Target, a Cro/C1-type helix-turn-helix DNA-binding domain-containing protein from Sphingomonas: MTAPLRPLPRLKQLAREINVTVPTLARVIGRSETYFRKRWNADTYLLDLPGEEIETLARFFGVPASELGG

Starting binder, a 116-residue nanobody (VHH): QVQLQESGGGLVQAGGSLRLSCVASGRSLSDLSNVWFRQAPGKERKFVAAIMDTDTKYAESVKGRFTISRDNAKNTVHLQMNSLKPEDTAVYYCHSFDFETGEAYWGKGTQVTVSS

The two are predicted to dock like this:
Amino acid sequence: MTAPLRPLPRLKQLAREINVTVPTLARVIGRSETYFRKRWNADTYLLDLPGEEIETLARFFGVPASELGG
Amino acid sequence: QVQLQESGGGLVQAGGSLRLSCVASGRSLSDLSNVWFRQAPGKERKFVAAIMDTDTKYAESVKGRFTISRDNAKNTVHLQMNSLKPEDTAVYYCHSFDFETGEAYWGKGTQVTVSS
């Protein structure tokens, strides 16, 4: 029904554009750097985070949550 | 709820300087991340500078020319823009993110126009 999304690459693109790093992103969602870095370094296009955390990242970046798989 | 209001935009010749201000109400800016974005006509909104606690970050295109700062007594974030170039022409937006609540806030923008 829908085309596959590439949320993890999109998140990485947003982070590059706003010049932020993993420690800041982990803080955005209120999780440890270890927790977030595991998702950041995964060999997948998916962003394996709960929907609430995806929505919080989207608000931080000022984009719709759908861009991040939310 | 937080409301943000930008000011300080205008028309300036290349090489000139401007100082933008973002005044907040409803919450202390010292408790938030504070970010300036800009959007040129027909382009995506792009990061300019951020201040989080005492850490500052800058886009490469503005590093060394722009300085972000916060005046807690006036609940205001500033962007000092020196050595302005025509490429800096854009609407500049103030953005804040509350790490405790996960909420974000935007101002309405202020126009900066740099003539060659």

The site comprises target Glu17, Ile18, Thr24, Arg27, Val28, Thr56, Arg59, Phe60 and Phe61 in helices, and Asn19, Val20 and Gly62 in loops. Nanobody numbering is sequential along the chain. All structures and all gains or losses in binding are computational predictions, and none has been checked by experiment.

At the start, the binder's CDR3 lies over target Val28, Thr56, Arg59 and Phe60, its CDR2 meets Thr24, Arg27 and Phe60, and its framework residues Phe37 and Phe47 rest on target Ile18. All edits are to the binder, and each design is built from and compared with the best design so far.

The first design carries Ser33Gly, at a CDR1 serine that only grazes target Phe60. Predicted affinity falls sharply. Gly33 makes no lasting contact, although binder Met52 now reaches target Val20. So small a contact hardly explains the loss, and glycine may instead loosen the loop.

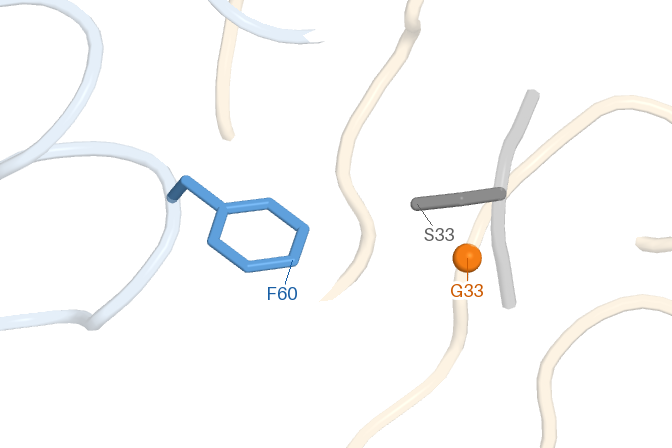
Ser33Gly beside target Phe60, with the old side chain in gray, the new one in orange and target residues in blue. The close-ups each come from a single predicted structure, whose polar contacts are dashed; the text goes by what most predictions agree on, which may be fewer bonds.

Lys57Leu/Phe97Tyr changes a CDR2 lysine that brushes target Asn19 and Thr21, and a CDR3 phenylalanine that packs against target Val28, Thr56, Arg59 and Phe60. The design underperforms badly in silico. No reliable pose emerges. The added hydroxyl may sit poorly on a largely nonpolar patch, but this design cannot separate the two edits.

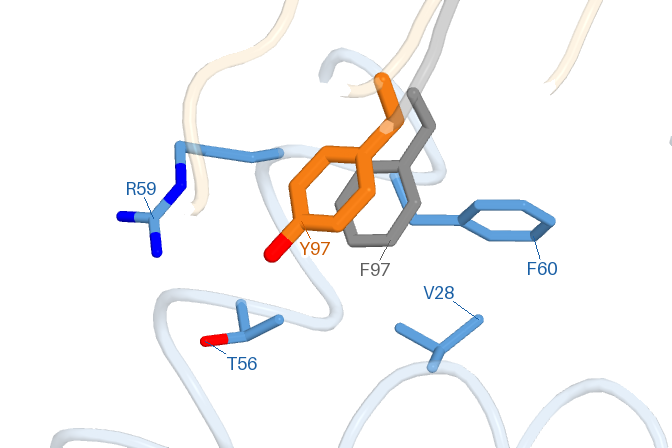
Phe97Tyr laid onto the earlier pose, with target Val28, Thr56, Arg59 and Phe60.

His95Ile/Phe97Thr replaces the same phenylalanine along with a CDR3 histidine that lies against target Phe60 and hydrogen-bonds to its backbone. The pair is predicted to impair binding severely. The binder cannot be placed with confidence. Isoleucine has no side-chain hydrogen-bonding group and threonine covers far less surface than a phenyl ring, so either edit could contribute.

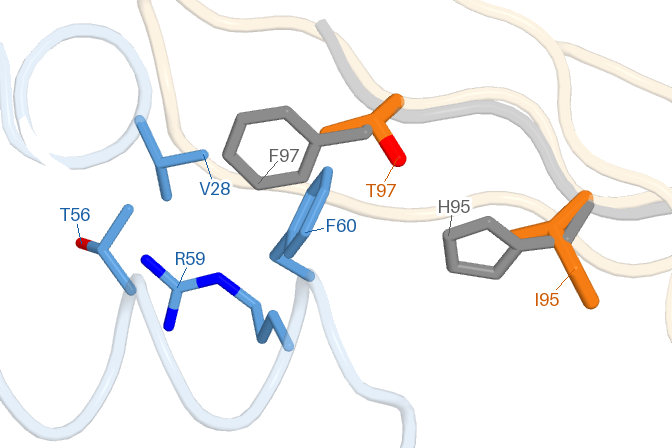
His95Ile/Phe97Thr laid onto the earlier pose, with target Val28, Thr56, Arg59 and Phe60.

Phe97Trp, made alone, enlarges the ring that sits among target Val28, Thr56, Arg59 and Phe60. Predicted affinity falls steeply. Trp97 touches the same residues, so the contacts do not account for the result. The bulkier indole may simply fit the space less well.

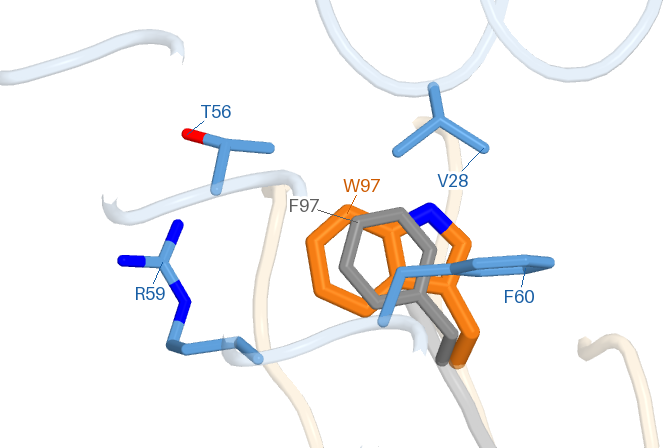
Phe97Trp among target Val28, Thr56, Arg59 and Phe60.

Asp31Glu/Met52Ile lengthens a CDR1 aspartate with no steady target contact and replaces a CDR2 methionine that rests on target Thr24 and Phe60. This design outperforms the start in silico and becomes the best design so far. Glu31 stays off the target, and Ile52 lightly touches Ile18, Val20, Thr24 and Phe60. Binder Lys57 gains contact with target Ile18, and binder Phe99 with Thr24 and Phe60. The shorter, branched isoleucine may let its neighbors settle closer, though neither edit is tested alone.

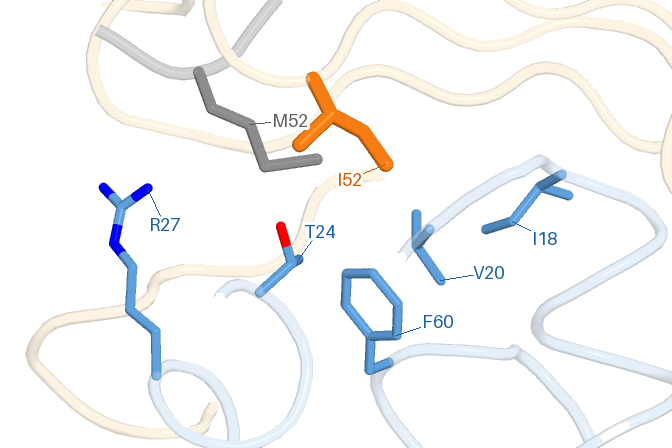
Met52Ile with target Ile18, Val20, Thr24, Arg27 and Phe60.

Ser33Ala/Phe99Met alters the serine at the edge of target Phe60 and a CDR3 ring that now spans target Thr24, Arg27, Val28 and Phe60. A large fall in affinity is predicted. Ala33 has no stable contact and Met99 keeps only Arg27 and Val28, although binder His95 regains its hydrogen bond to the Phe60 backbone. Losing the broad ring, the serine hydroxyl or both could be responsible.

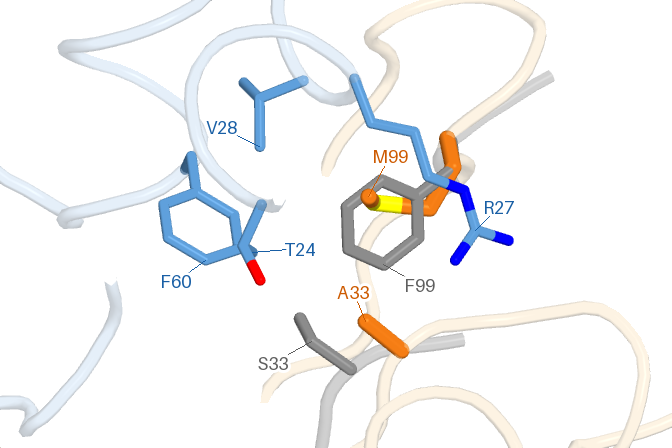
Ser33Ala/Phe99Met with target Thr24, Arg27, Val28 and Phe60.

Ser33Ala/Phe99Leu repeats the serine edit and puts a branched aliphatic side chain in place of the ring on target Thr24, Arg27, Val28 and Phe60. It is predicted to impair binding greatly. The model yields no dependable pose. Leucine may be a poor substitute for a flat ring, but the shared Ser33Ala edit could equally explain both of these losses.

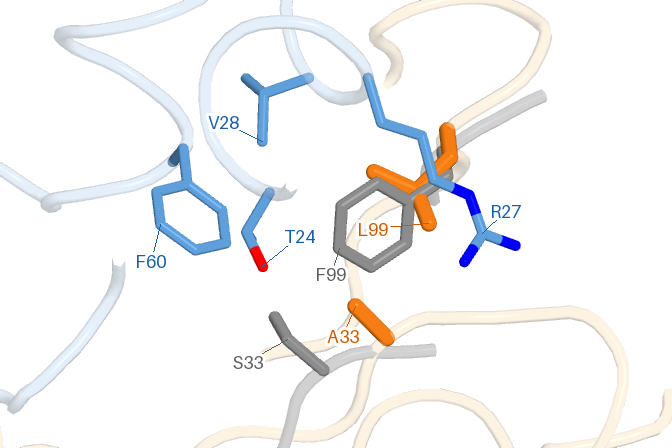
Ser33Ala/Phe99Leu with target Thr24, Arg27, Val28 and Phe60.

In Lys57Thr/Phe97Ile, the outgoing lysine lies along target Ile18 and Asn19, and the outgoing phenylalanine covers Val28, Thr56, Arg59 and Phe60. Predicted affinity is essentially unchanged, and the edits are not kept. The pose shifts. Thr57 hydrogen-bonds to the backbone of Ile18 and Asn19 and touches Val20, while Ile97 retains only Arg59 and Phe60. Binder Val35 and Phe47 move onto target Phe60, and Phe37 onto Gly62, whereas binder Phe99 leaves Thr24 and Phe60 and Trp106 leaves Gly62. The new contacts plausibly offset the lost ones, so this does not show that isoleucine suits the original pose.

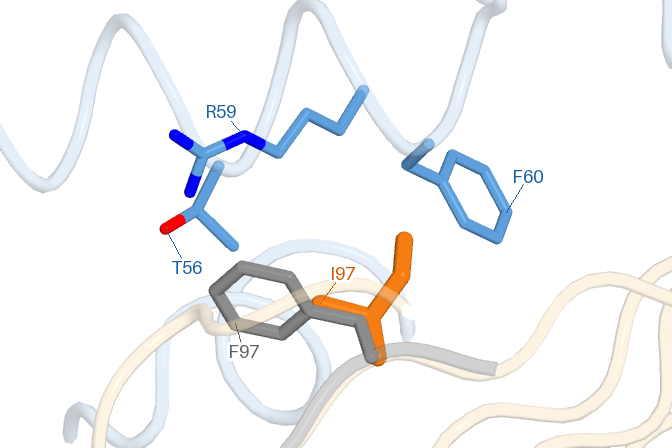
Phe97Ile with target Thr56, Arg59 and Phe60, the old binder laid onto the new pose.

Asp53Gln/Phe99Glu removes a CDR2 salt bridge to target Arg27 and puts an acid in place of the ring on Thr24, Arg27, Val28 and Phe60. In silico, the design underperforms by a wide margin. Gln53 packs against Arg27 and hydrogen-bonds to it, Glu99 takes over the salt bridge, and binder His95 again bonds to the Phe60 backbone. Position 99 now touches only Arg27, however, which suggests that polar contacts to the arginine do not repay the lost nonpolar packing.

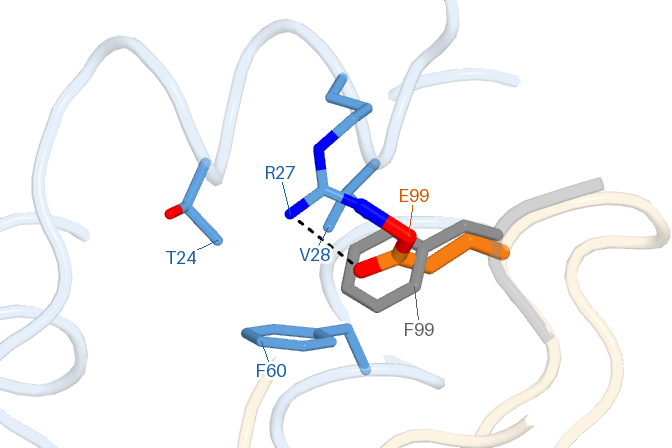
Phe99Glu with target Thr24, Arg27, Val28 and Phe60.

Asp53Glu adds a methylene to the acid that pairs with target Arg27. Predicted affinity rises, and the edit is carried forward. Glu53 keeps the salt bridge, adds a hydrogen bond to target Thr24 and packs against both residues, while binder Phe99 loses touch with Phe60. The longer reach probably lets one side chain serve both partners without giving up its charge.

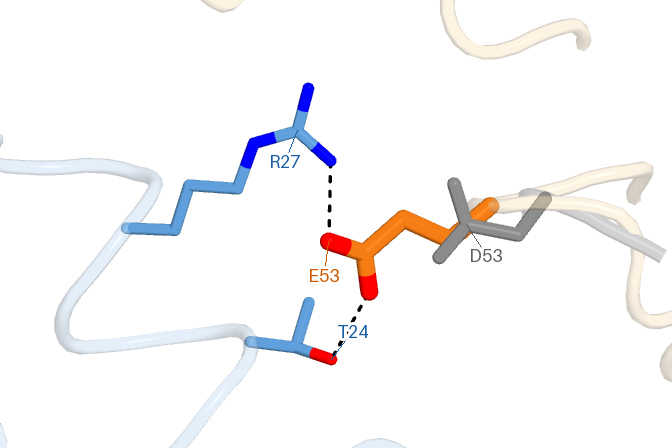
Asp53Glu with target Thr24 and Arg27.

Glu103Leu makes a hydrophobic residue of a CDR3 glutamate that just reaches target Arg59. The design performs on a par with the best design so far in silico and is set aside. Leu103 touches Arg59 just as lightly, so the charge at this peripheral position appears to matter little.

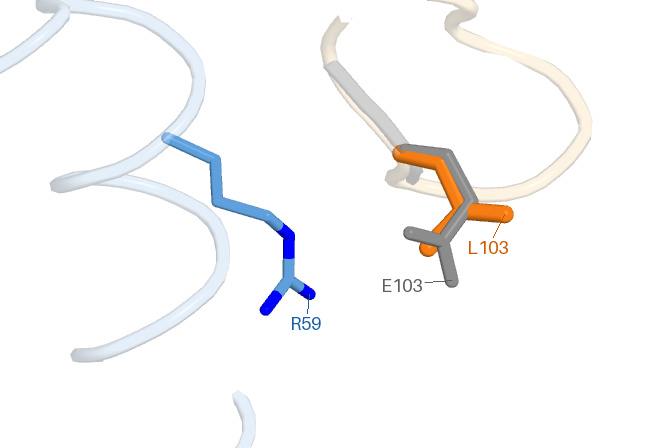
Glu103Leu beside target Arg59.

Phe99Ile changes only the ring resting on target Arg27 and Val28. Predicted affinity falls markedly. Ile99 touches both residues, but neighboring binder Glu53 no longer packs against Thr24 and Arg27. The ring may both cover the target and support that glutamate, a reading consistent with the losses in the methionine, leucine and glutamate designs.

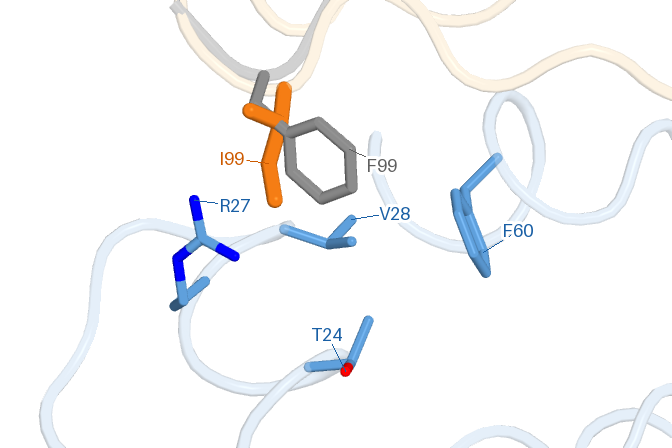
Phe99Ile with target Thr24, Arg27, Val28 and Phe60.

Phe97Tyr, now without a partner edit, adds a hydroxyl to the ring on target Val28, Thr56, Arg59 and Phe60. It is predicted to impair binding strongly. Tyr97 hydrogen-bonds to the Val28 backbone and keeps Val28, Thr56 and Phe60 as packing partners, but loses Arg59. The new bond probably fails to compensate for burying a polar group and disturbing the ring's fit.

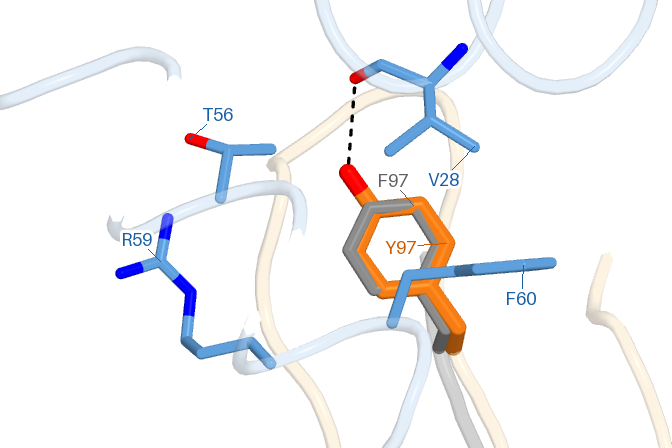
Phe97Tyr among target Val28, Thr56, Arg59 and Phe60.

Thr54Gly/Asp55Glu changes two CDR2 residues, neither in steady contact with the target. The pair is predicted to improve binding and joins the best design so far. Neither new residue engages the target, and binder Glu53 stops packing against Arg27 while keeping its salt bridge. The contacts do not explain the gain. Glycine might ease the turn of the loop, but the credit cannot be assigned to either edit.

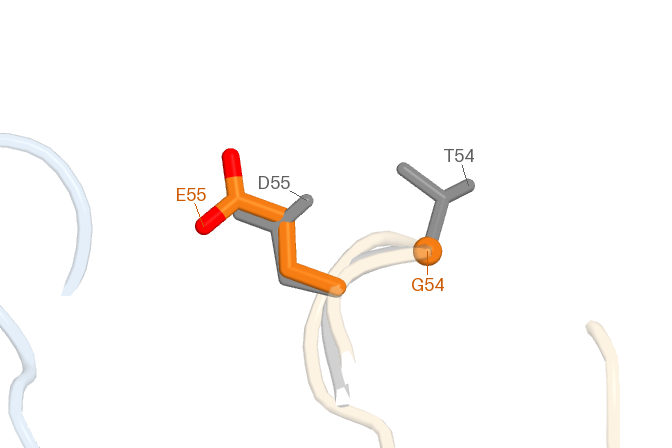
Thr54Gly/Asp55Glu, with no target residue close enough to be drawn.

Phe97Leu substitutes a smaller, still nonpolar side chain for the ring on target Val28, Thr56, Arg59 and Phe60. The design underperforms heavily in silico. No trustworthy pose is found. Hydrophobicity alone seems insufficient here, and the earlier isoleucine design held level only with a second edit and a shifted pose.

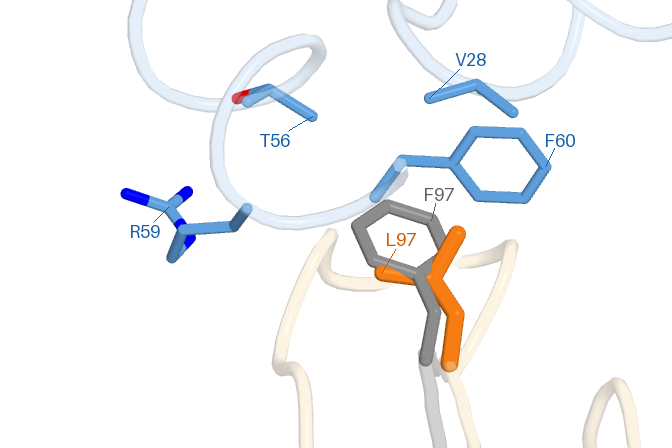
Phe97Leu with target Val28, Thr56, Arg59 and Phe60.

Ile52Gln/Gly102Asn replaces the isoleucine now resting on target Phe60 and a CDR3 glycine whose backbone hydrogen-bonds to target Arg59. Predicted affinity falls far below that of the best design so far. The pose becomes uncertain. An amide beside Phe60 may be unfavorable, or a side chain at position 102 may disturb the backbone contact, and the two effects cannot be told apart.

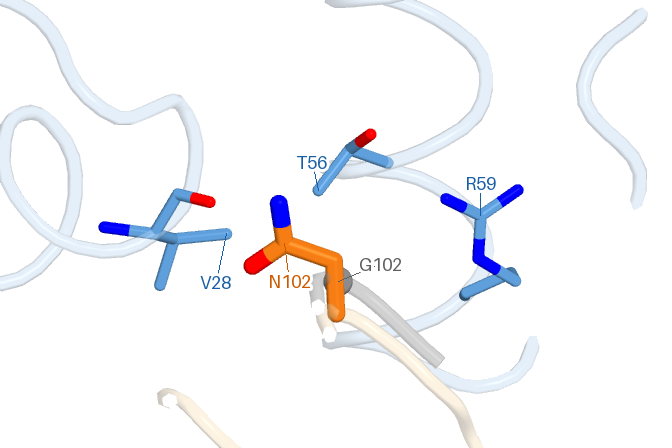
Gly102Asn with target Val28, Thr56 and Arg59.

Glu53Asp/Lys57Phe shortens the acid that engages target Thr24 and Arg27, and replaces a lysine that lies against target Asn19 and hydrogen-bonds to its backbone. The combination is predicted to impair binding substantially. Asp53 keeps only the salt bridge, and Phe57 touches Asn19 without bonding to it. Reversing the favorable Asp53Glu edit likely explains part of the loss, and the missing hydrogen bond at position 57 may add to it.

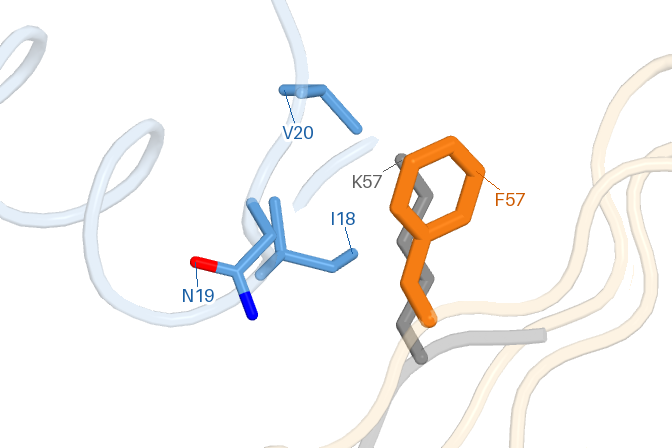
Lys57Phe with target Ile18, Asn19 and Val20.

The best design overall carries Asp31Glu/Met52Ile/Asp53Glu/Thr54Gly/Asp55Glu. It far outperforms the start in silico, and its interface is predicted with confidence.

Final binder: QVQLQESGGGLVQAGGSLRLSCVASGRSLSELSNVWFRQAPGKERKFVAAIIEGETKYAESVKGRFTISRDNAKNTVHLQMNSLKPEDTAVYYCHSFDFETGEAYWGKGTQVTVSS

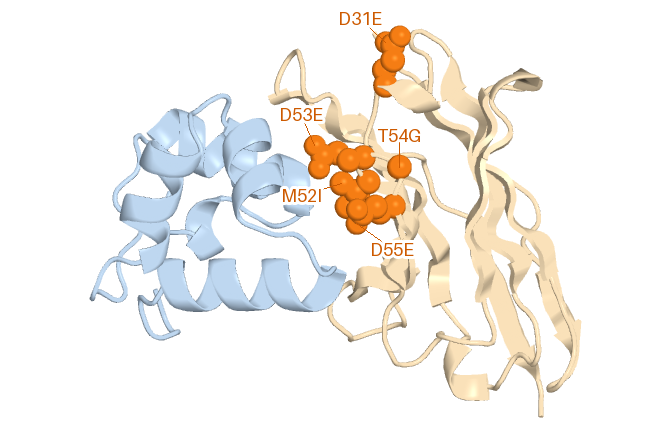
The final complex, with the target in pale blue, the binder in pale orange and the side chains that differ from the start as orange spheres.

Against this target, the predictions favor two phenylalanines in CDR3: Phe97 on target Val28, Thr56, Arg59 and Phe60, and Phe99 on Thr24, Arg27 and Val28. In CDR2 they favor glutamate at position 53, long enough to pair with target Arg27 while hydrogen-bonding to Thr24. They are also consistent with a nonpolar residue at 52 against target Phe60 and a hydrogen-bond donor at 57 facing the Asn19 backbone, though both positions were varied only in pairs. Glu31, Gly54 and Glu55 accompany predicted gains without steady target contact.

The rest of the modelled interface comes from unchanged binder residues. His95, Gly102 and Ala104 gather around target Arg59, the first two through hydrogen bonds. In the framework, Phe47 covers target Ile18, and Arg45 and Trp106 meet Gly62.

The predictions argue against enlarging, hydroxylating or shrinking Phe97 in this pose, replacing the ring of Phe99, shortening Glu53, or removing the side chain of Ser33, and they tolerate leucine at position 103. At positions 97 and 99, they favor well-fitted aromatic packing over an extra hydrogen bond or salt bridge.